Scientist: A methionine sits on an exposed strand of the Xanthomonas copper chaperone PCu(A)C, just where a 79-residue minibinder lays its own first strand. Here are both chains.

Target: MVAASAVKPVACVPQWRDGWVRLPPSPAMPMAAGFGRLHNPCAHTLTVVSARSPAFAEVSLHETTLRAGVSRMREVDALPLAPGNDALLQPGGLHLMLMQPTQPLREGVRLPVTFVLDDGRQVQAELQVRAGKP

Starting binder: MEVKIEFDKKGKYFFLELELSDNLIAAFFISNEGDNLKVSVFVFEKIGGKWYERRYDLTVEKDKDPSNPYTSFTFTVNQ

This is the structural model for those sequences.
């Protein structure tokens, strides 16, 4: 139905949209969190196993949960996306951990991110730097 | 104010940003790589559209209970 391919068929891969990162209040902060939405348009499960960006020394997927007044964070080694489903990366939940910017961050700048699937395919995405609360 | 956090003992990083008010943020960073445990807490205030680091009294308590399967901290931030 939604095959967006025009001339060449494109392999069915996750779709990324609404990527953003809050501008750190100070360049002394060693990390930031990245947010957005991954959508699986395919008829089978797609699994994201890592991410990277030249704008940061290290990128990883994490999930924060709040339970009985305790904030618990864990690294997510594999993020399965069921057919037709979204993974929402949002404050207080699933997110990209973005370690040590390699360049100054400025509001409005778009930073490249690459997601890697468990079969080795790579998906190009972006994060937009925002100044404040969503 | 008390902030309680935990993460897997094999976890390398913890990050929590709390909006204490529209113009006041506390950011909690923990790095646990090898034998190097680093705890960084920043408090920032926004004045005239710009952020400035603000000093607060801060107490950090690491849970030393050997039966706790997590790396756990309690932070007390006093104004």

How do they meet?

Colleague: Every structure and outcome here is computed, not measured. Binder Lys4 and Glu6 pair backbones with target Ser71 and that methionine, Met73. Nearby, binder aromatic rings cover target Met29, Met31, Met97 and Met99. Each variant mutates the baseline, the best binder so far, and is compared with it.

Scientist: What happens with p.Glu19Gln in strand 2 and p.Phe44Ala in strand 4?

Colleague: That variant is less likely to bind, by the model. Gln19 gives up a salt bridge to target Lys133. Phe44 covers target Pro25, Ser26 and Met29, whereas alanine meets only Pro134. Either loss could be responsible.

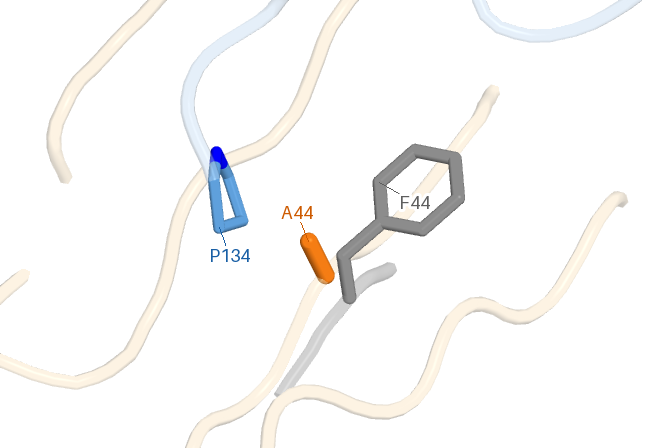
The p.Phe44Ala site near target Pro134, old binder overlaid on the new pose, with the old side chain gray, the new orange and the target blue. Only one of the repeated predictions is pictured each time, with dashes for its possible hydrogen bonds; the text counts only contacts that most of the models share.

Scientist: And p.Phe44Thr alone?

Colleague: It is predicted to be damaging. Threonine keeps none of the ring's contacts, and binder Glu19 also leaves target Lys133. A short, polar side chain probably cannot cover this proline-containing loop.

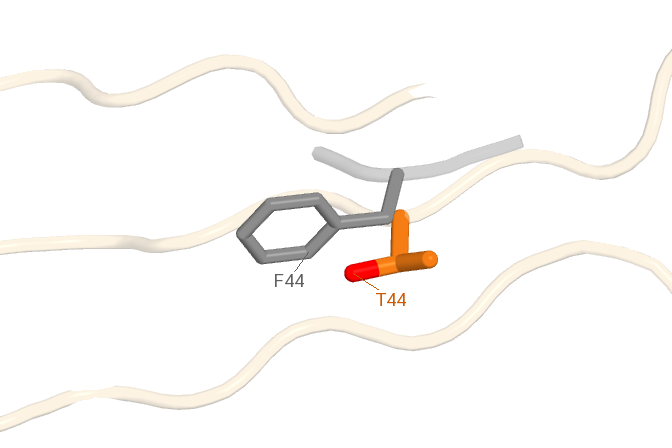
The p.Phe44Thr site, with the old binder overlaid on the new pose.

Scientist: What about p.Glu6Ala in strand 1?

Colleague: This mutation is predicted to be advantageous and enters the baseline. Alanine keeps the backbone hydrogen bonds to target Ser71 and Met73 and still touches Arg72, but loses the Arg72 salt bridge and the Val70 contact. Binder Ile25 gains target Lys133. These contacts don't readily explain the improvement.

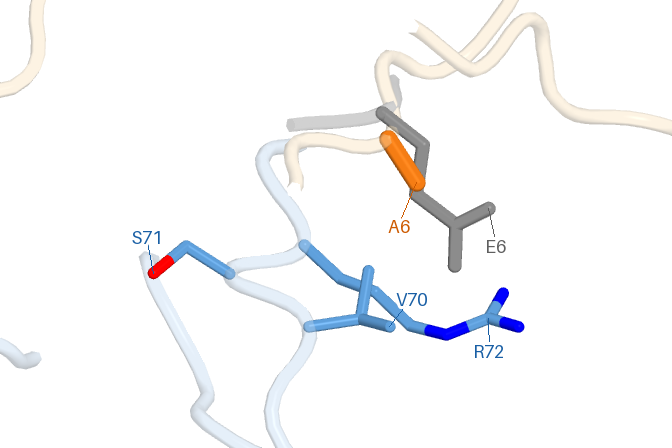
The p.Glu6Ala site beside target Val70, Ser71 and Arg72.

Scientist: How does p.Tyr70Gly in strand 6 fare?

Colleague: By the model, it is far less likely to bind. Tyrosine rests against target Arg72, and glycine has no side chain to put there. Binder Lys12 also loses its salt bridge to target Glu58. Glycine's flexibility may loosen the sheet as well.

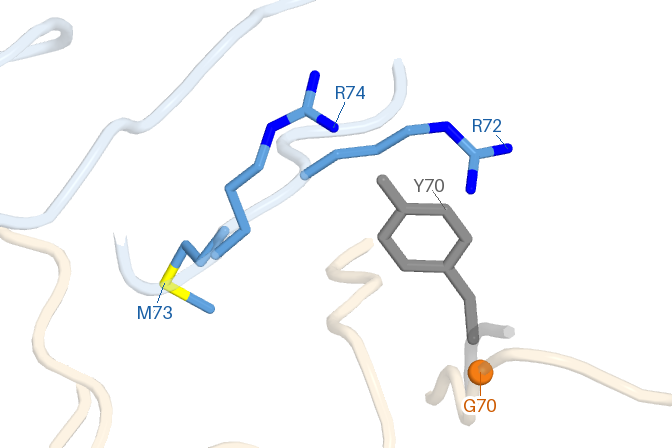
The p.Tyr70Gly site with target Arg72, Met73 and Arg74.

Scientist: Take p.Asp22Ser in a loop with p.Ala27Gly in strand 3.

Colleague: Together they are predicted to be very damaging. Binder Asp22 only grazes target Lys133, while Ala27 sits against target Met29, and both contacts vanish. Losing a methyl group within a strand may be the greater cost, but the mutations aren't separated.

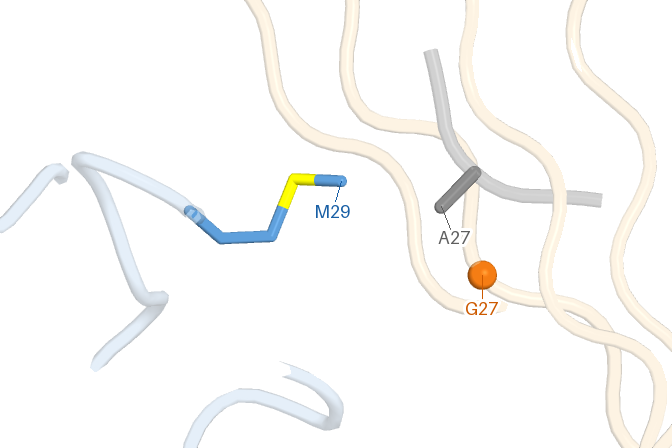
The p.Ala27Gly site beside target Met29.

Scientist: What does p.Phe7Arg in strand 1 do?

Colleague: It makes binding much less likely, by the model. Phe7 lies against target Met73, but the arginine variant cannot be placed reliably. A charge may be poorly suited to that nonpolar contact.

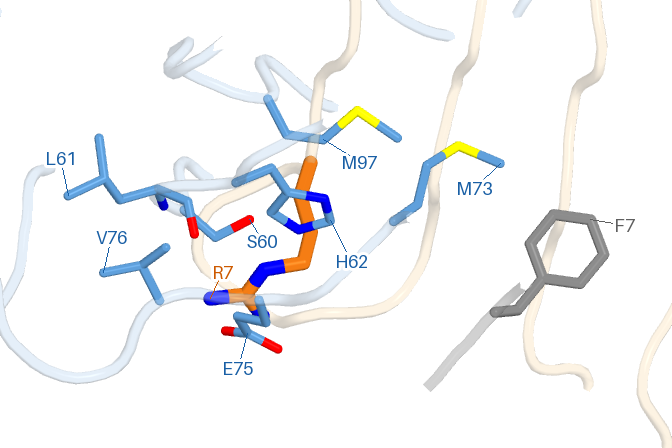
The p.Phe7Arg variant overlaid on the earlier pose, near target His62, Met73 and Met97.

Scientist: And p.Tyr70Gln, back in strand 6?

Colleague: Glutamine is predicted to be damaging. It only brushes target Arg72, and binder Asp8 loses its hold on target Met73 and Arg74. Taken with the glycine result, this suggests that a broad ring against the arginine supports the neighboring strand pairing.

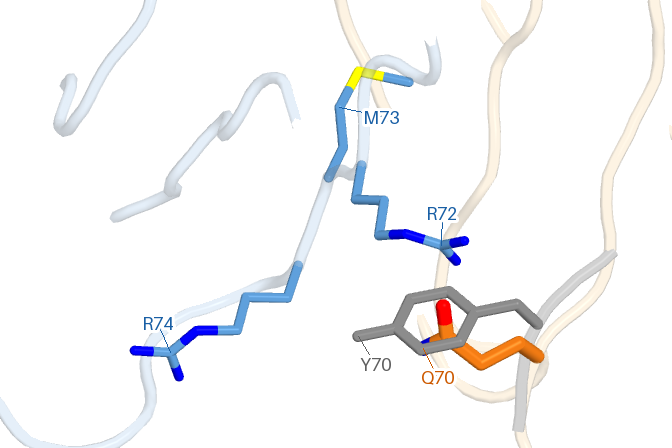
The p.Tyr70Gln site with target Arg72, Met73 and Arg74.

Scientist: What of p.Phe14Tyr in strand 2 plus p.Phe44Tyr?

Colleague: The model rates the pair less likely to bind. Tyr14 keeps target His62 and Met73 but drops Arg74. Tyr44 leaves target Pro25, Ser26 and Pro134, and just skims Arg22. Either added hydroxyl could be hard to accommodate.

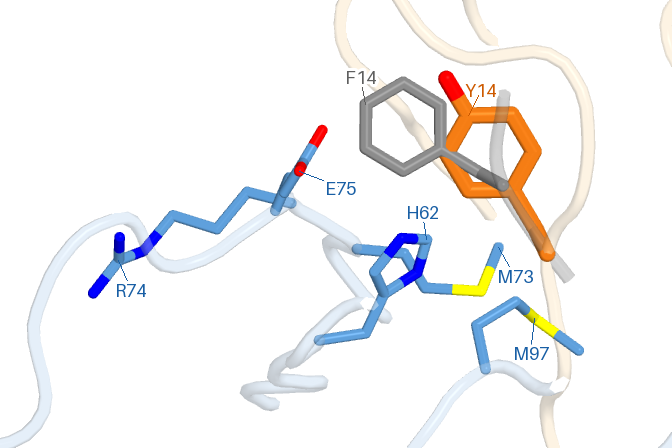
The p.Phe14Tyr site among target His62, Met73 and Arg74.

Scientist: How about p.Phe29Glu in strand 3?

Colleague: It is predicted to be severely damaging. Binder Phe29 nestles among target Pro30, Met31, Met97 and Met99, and with glutamate no dependable arrangement emerges. Burying a charge among methionines is probably costly.

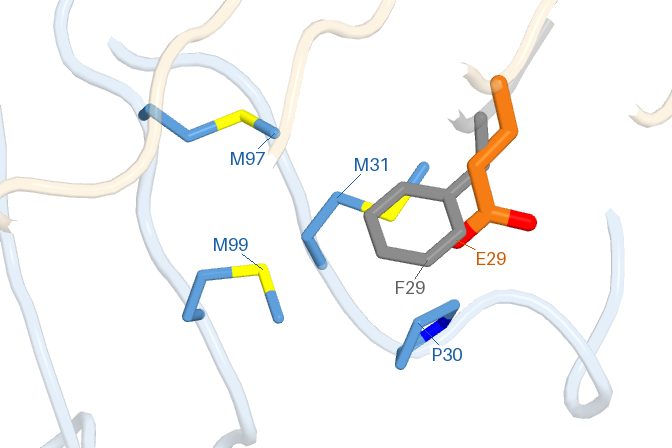
The p.Phe29Glu variant overlaid on the earlier pose, with target Pro30, Met31, Met97 and Met99.

Scientist: Consider p.Glu17Tyr in strand 2 with p.Glu53Trp in strand 5.

Colleague: Binding is less likely, by the model. Tyr17 leans on target Arg22 in place of a salt bridge, and Trp53 forfeits a hydrogen bond to target Ser26. Bulk seems not to replace these polar partnerships, though each mutation's share is unknown.

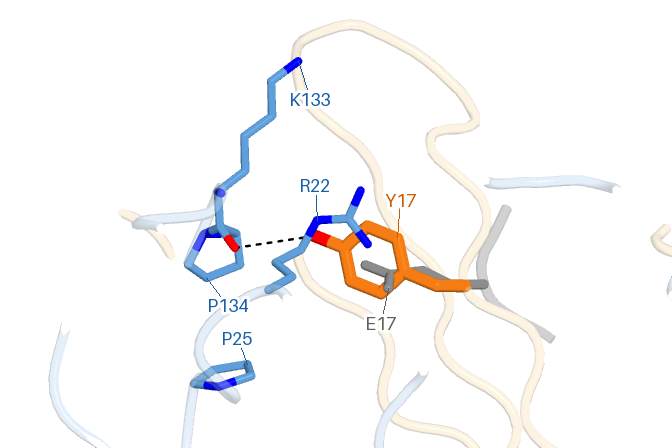
The p.Glu17Tyr site with target Arg22, Pro25, Lys133 and Pro134.

Scientist: What follows from p.Glu19Ala and p.Ala27Asp?

Colleague: That combination is predicted to be highly damaging. Ala19 loses a marginal touch on target Lys133. Asp27 swaps packing against target Met29 for a salt bridge to Arg22, and binder Phe15 also leaves that methionine. Both variants that replace Ala27 fare badly, hinting that its methyl matters, but neither isolates it.

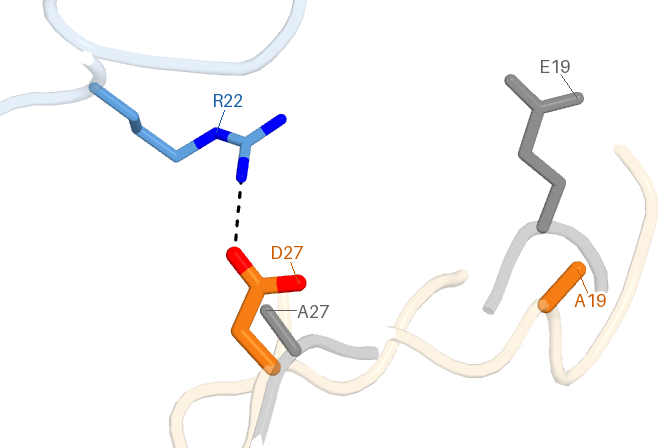
The p.Ala27Asp and p.Glu19Ala sites with target Arg22, old binder overlaid on the new pose.

Scientist: And p.Ala6Glu together with p.Phe29Asn?

Colleague: This variant is more likely to bind, by the model, and both mutations join the baseline. Glu6 regains target Val70 and the Arg72 salt bridge. Asn29 stays against target Pro30 and Met31, giving up Met97 and Met99 but hydrogen bonding to the Met31 backbone. Unlike glutamate, a neutral amide can do that without burying a charge. Since Glu6 trails alanine in the earlier comparison, asparagine is the likelier contributor, though this pair cannot settle it.

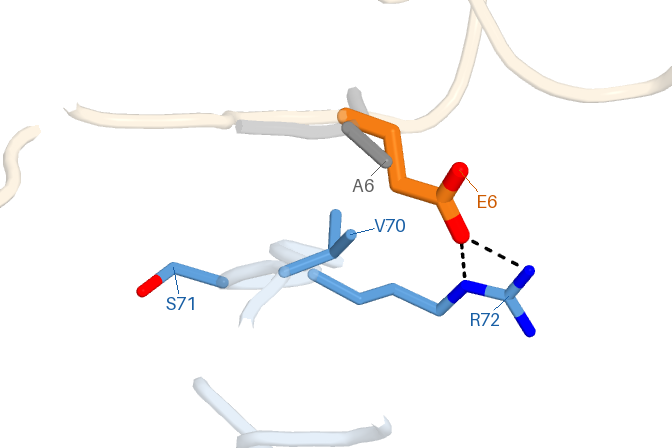
The p.Ala6Glu site beside target Val70, Ser71 and Arg72.

Scientist: What about p.Tyr13Pro in strand 2?

Colleague: Proline is predicted to be very damaging. Tyr13 spans target Met31, Glu58, Met97 and Met99, and the variant has no trustworthy placement. Proline removes both the ring and a backbone hydrogen bond donor, so it probably disturbs the strand too.

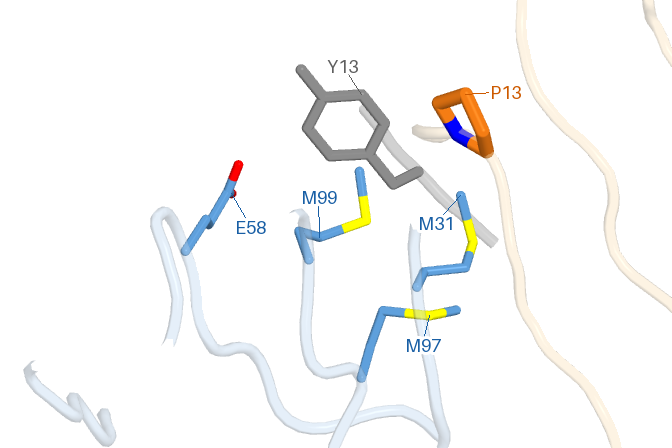
The p.Tyr13Pro site with target Met31, Glu58, Met97 and Met99.

Scientist: How do p.Phe15Leu in strand 2 and p.Asn29Met fare?

Colleague: They are predicted to be tolerated, about level with the baseline, which stays. Leu15 keeps target Met31 and Ala32, trading target Met29 and Ala33 for Met97. The binder's new methionine loses the hydrogen bond but touches target Met29, Pro30 and Met31. Redistributed nonpolar packing may offset the losses, which include several of binder Tyr13's contacts.

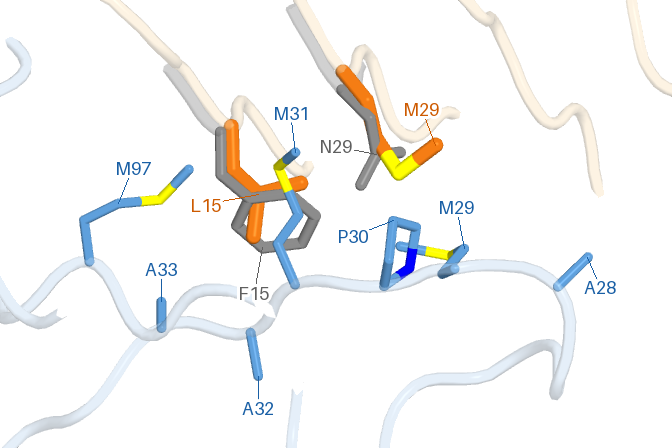
The p.Phe15Leu and p.Asn29Met sites with target Met29, Pro30, Met31, Ala32 and Met97.

Scientist: Suppose p.Tyr13Pro comes with p.Phe15Asp.

Colleague: The model makes that far less likely to bind. Both rings leave the methionine patch, and no reliable complex results. Aspartate probably suits Phe15's nonpolar surroundings poorly, but proline alone is already very damaging.

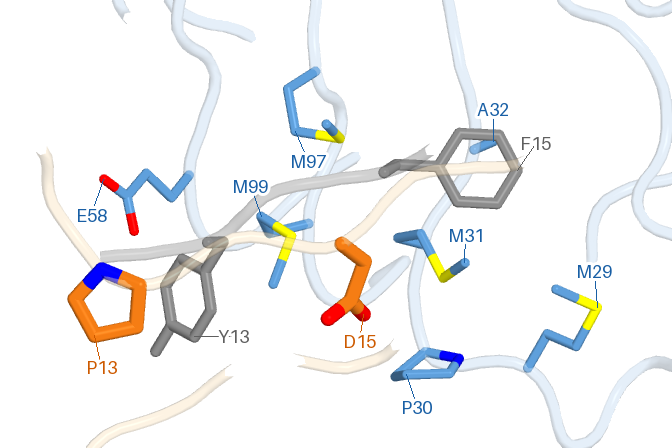
The p.Phe15Asp and p.Tyr13Pro sites with target Met29, Met31, Glu58, Met97 and Met99.

Scientist: And p.Phe15Val with p.Phe42Leu in strand 4?

Colleague: These are predicted to be strongly damaging. Val15 keeps target Met31, Ala32 and Ala33 but misses Met29, while Leu42 loses target Ser26, Ala28 and Met29. The binder shifts, and its Lys12 and Tyr13 leave target Glu58. Shrinking both side chains may leave too little to hold that loop.

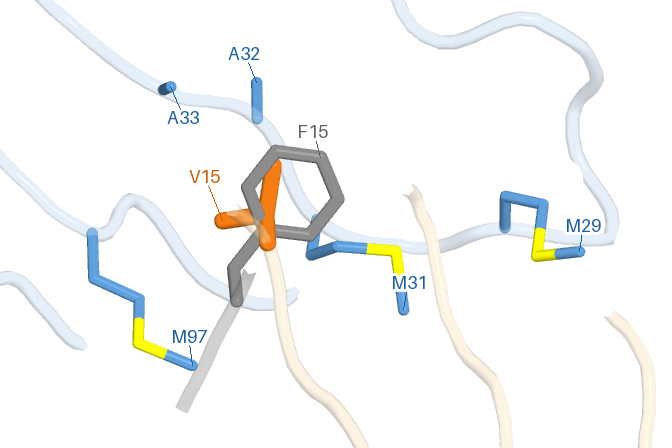
The p.Phe15Val site among target Met29, Met31, Ala32, Ala33 and Met97.

Scientist: What happens with p.Phe7Val and, in strand 2, p.Leu18Lys?

Colleague: The pair is predicted to be advantageous and is carried into the baseline. Leu18 has no lasting target contact, whereas the longer lysine hydrogen bonds to target Ser71. Val7 has only a light touch on target Met73, but unlike arginine it is uncharged and favors strands. Either mutation could supply the gain.

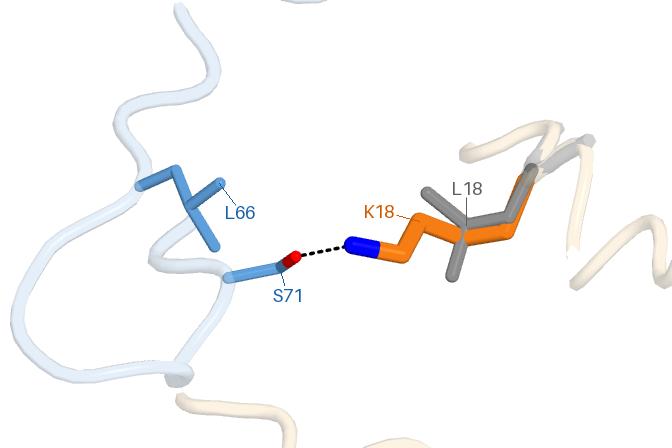
The p.Leu18Lys site near target Leu66 and Ser71.

Scientist: What does p.Asn29Phe do here?

Colleague: It leaves the design less likely to bind, by the model. The ring touches target Pro25, Met29 and Met31 but cannot hydrogen bond to the Met31 backbone. Binder Lys12 and Tyr13 also lose target Glu58. This isolates a preference for asparagine over phenylalanine, plausibly through that bond or a better fit.

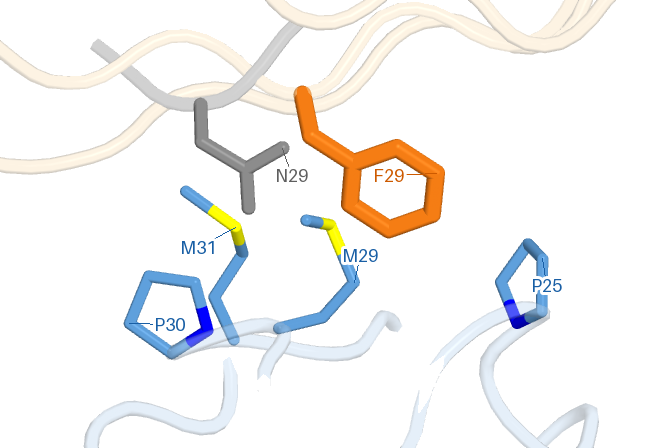
The p.Asn29Phe site with target Pro25, Met29, Pro30 and Met31.

Scientist: Which design comes out best overall?

Colleague: The one carrying p.Phe7Val, p.Leu18Lys and p.Phe29Asn, with Glu6 as in the start. By the model, it is far more likely to bind than the starting binder, and its interface is confidently predicted.

Best binder: MEVKIEVDKKGKYFFLEKELSDNLIAAFNISNEGDNLKVSVFVFEKIGGKWYERRYDLTVEKDKDPSNPYTSFTFTVNQ

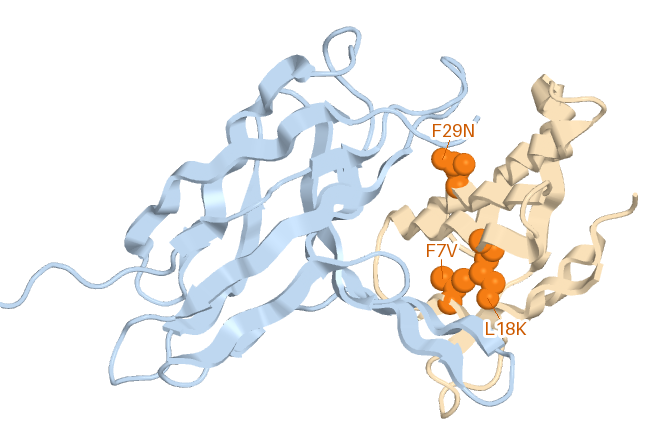
The whole final complex, target pale blue and binder pale orange, with side chains that differ from the start as orange spheres.

Scientist: So what does this target want from a binder?

Colleague: The predictions favor a strand whose backbone pairs with target Ser71 and Met73 through binder positions 4, 6 and 8, with binder Tyr70 against target Arg72. They favor broad packing from binder Tyr13, Phe14, Phe15, Phe42 and Phe44 over the target's methionines and proline-rich loop, with small Ala27 alongside. Leucine at 15 is tolerated when paired with methionine at 29.

For polar contacts, the favored design sets a neutral Asn29 against the target Met31 backbone. Binder Lys12, Glu17 and Glu19 meet the opposite charges of target Glu58, Arg22 and Lys133, and binder Lys18, accompanied by Val7, reaches target Ser71.

The predictions argue against arginine at binder position 7, glutamate at 29, proline at 13, and removing the rings at 44 or 70. Paired mutations also caution against replacing Ala27 or shrinking positions 15 and 42 together.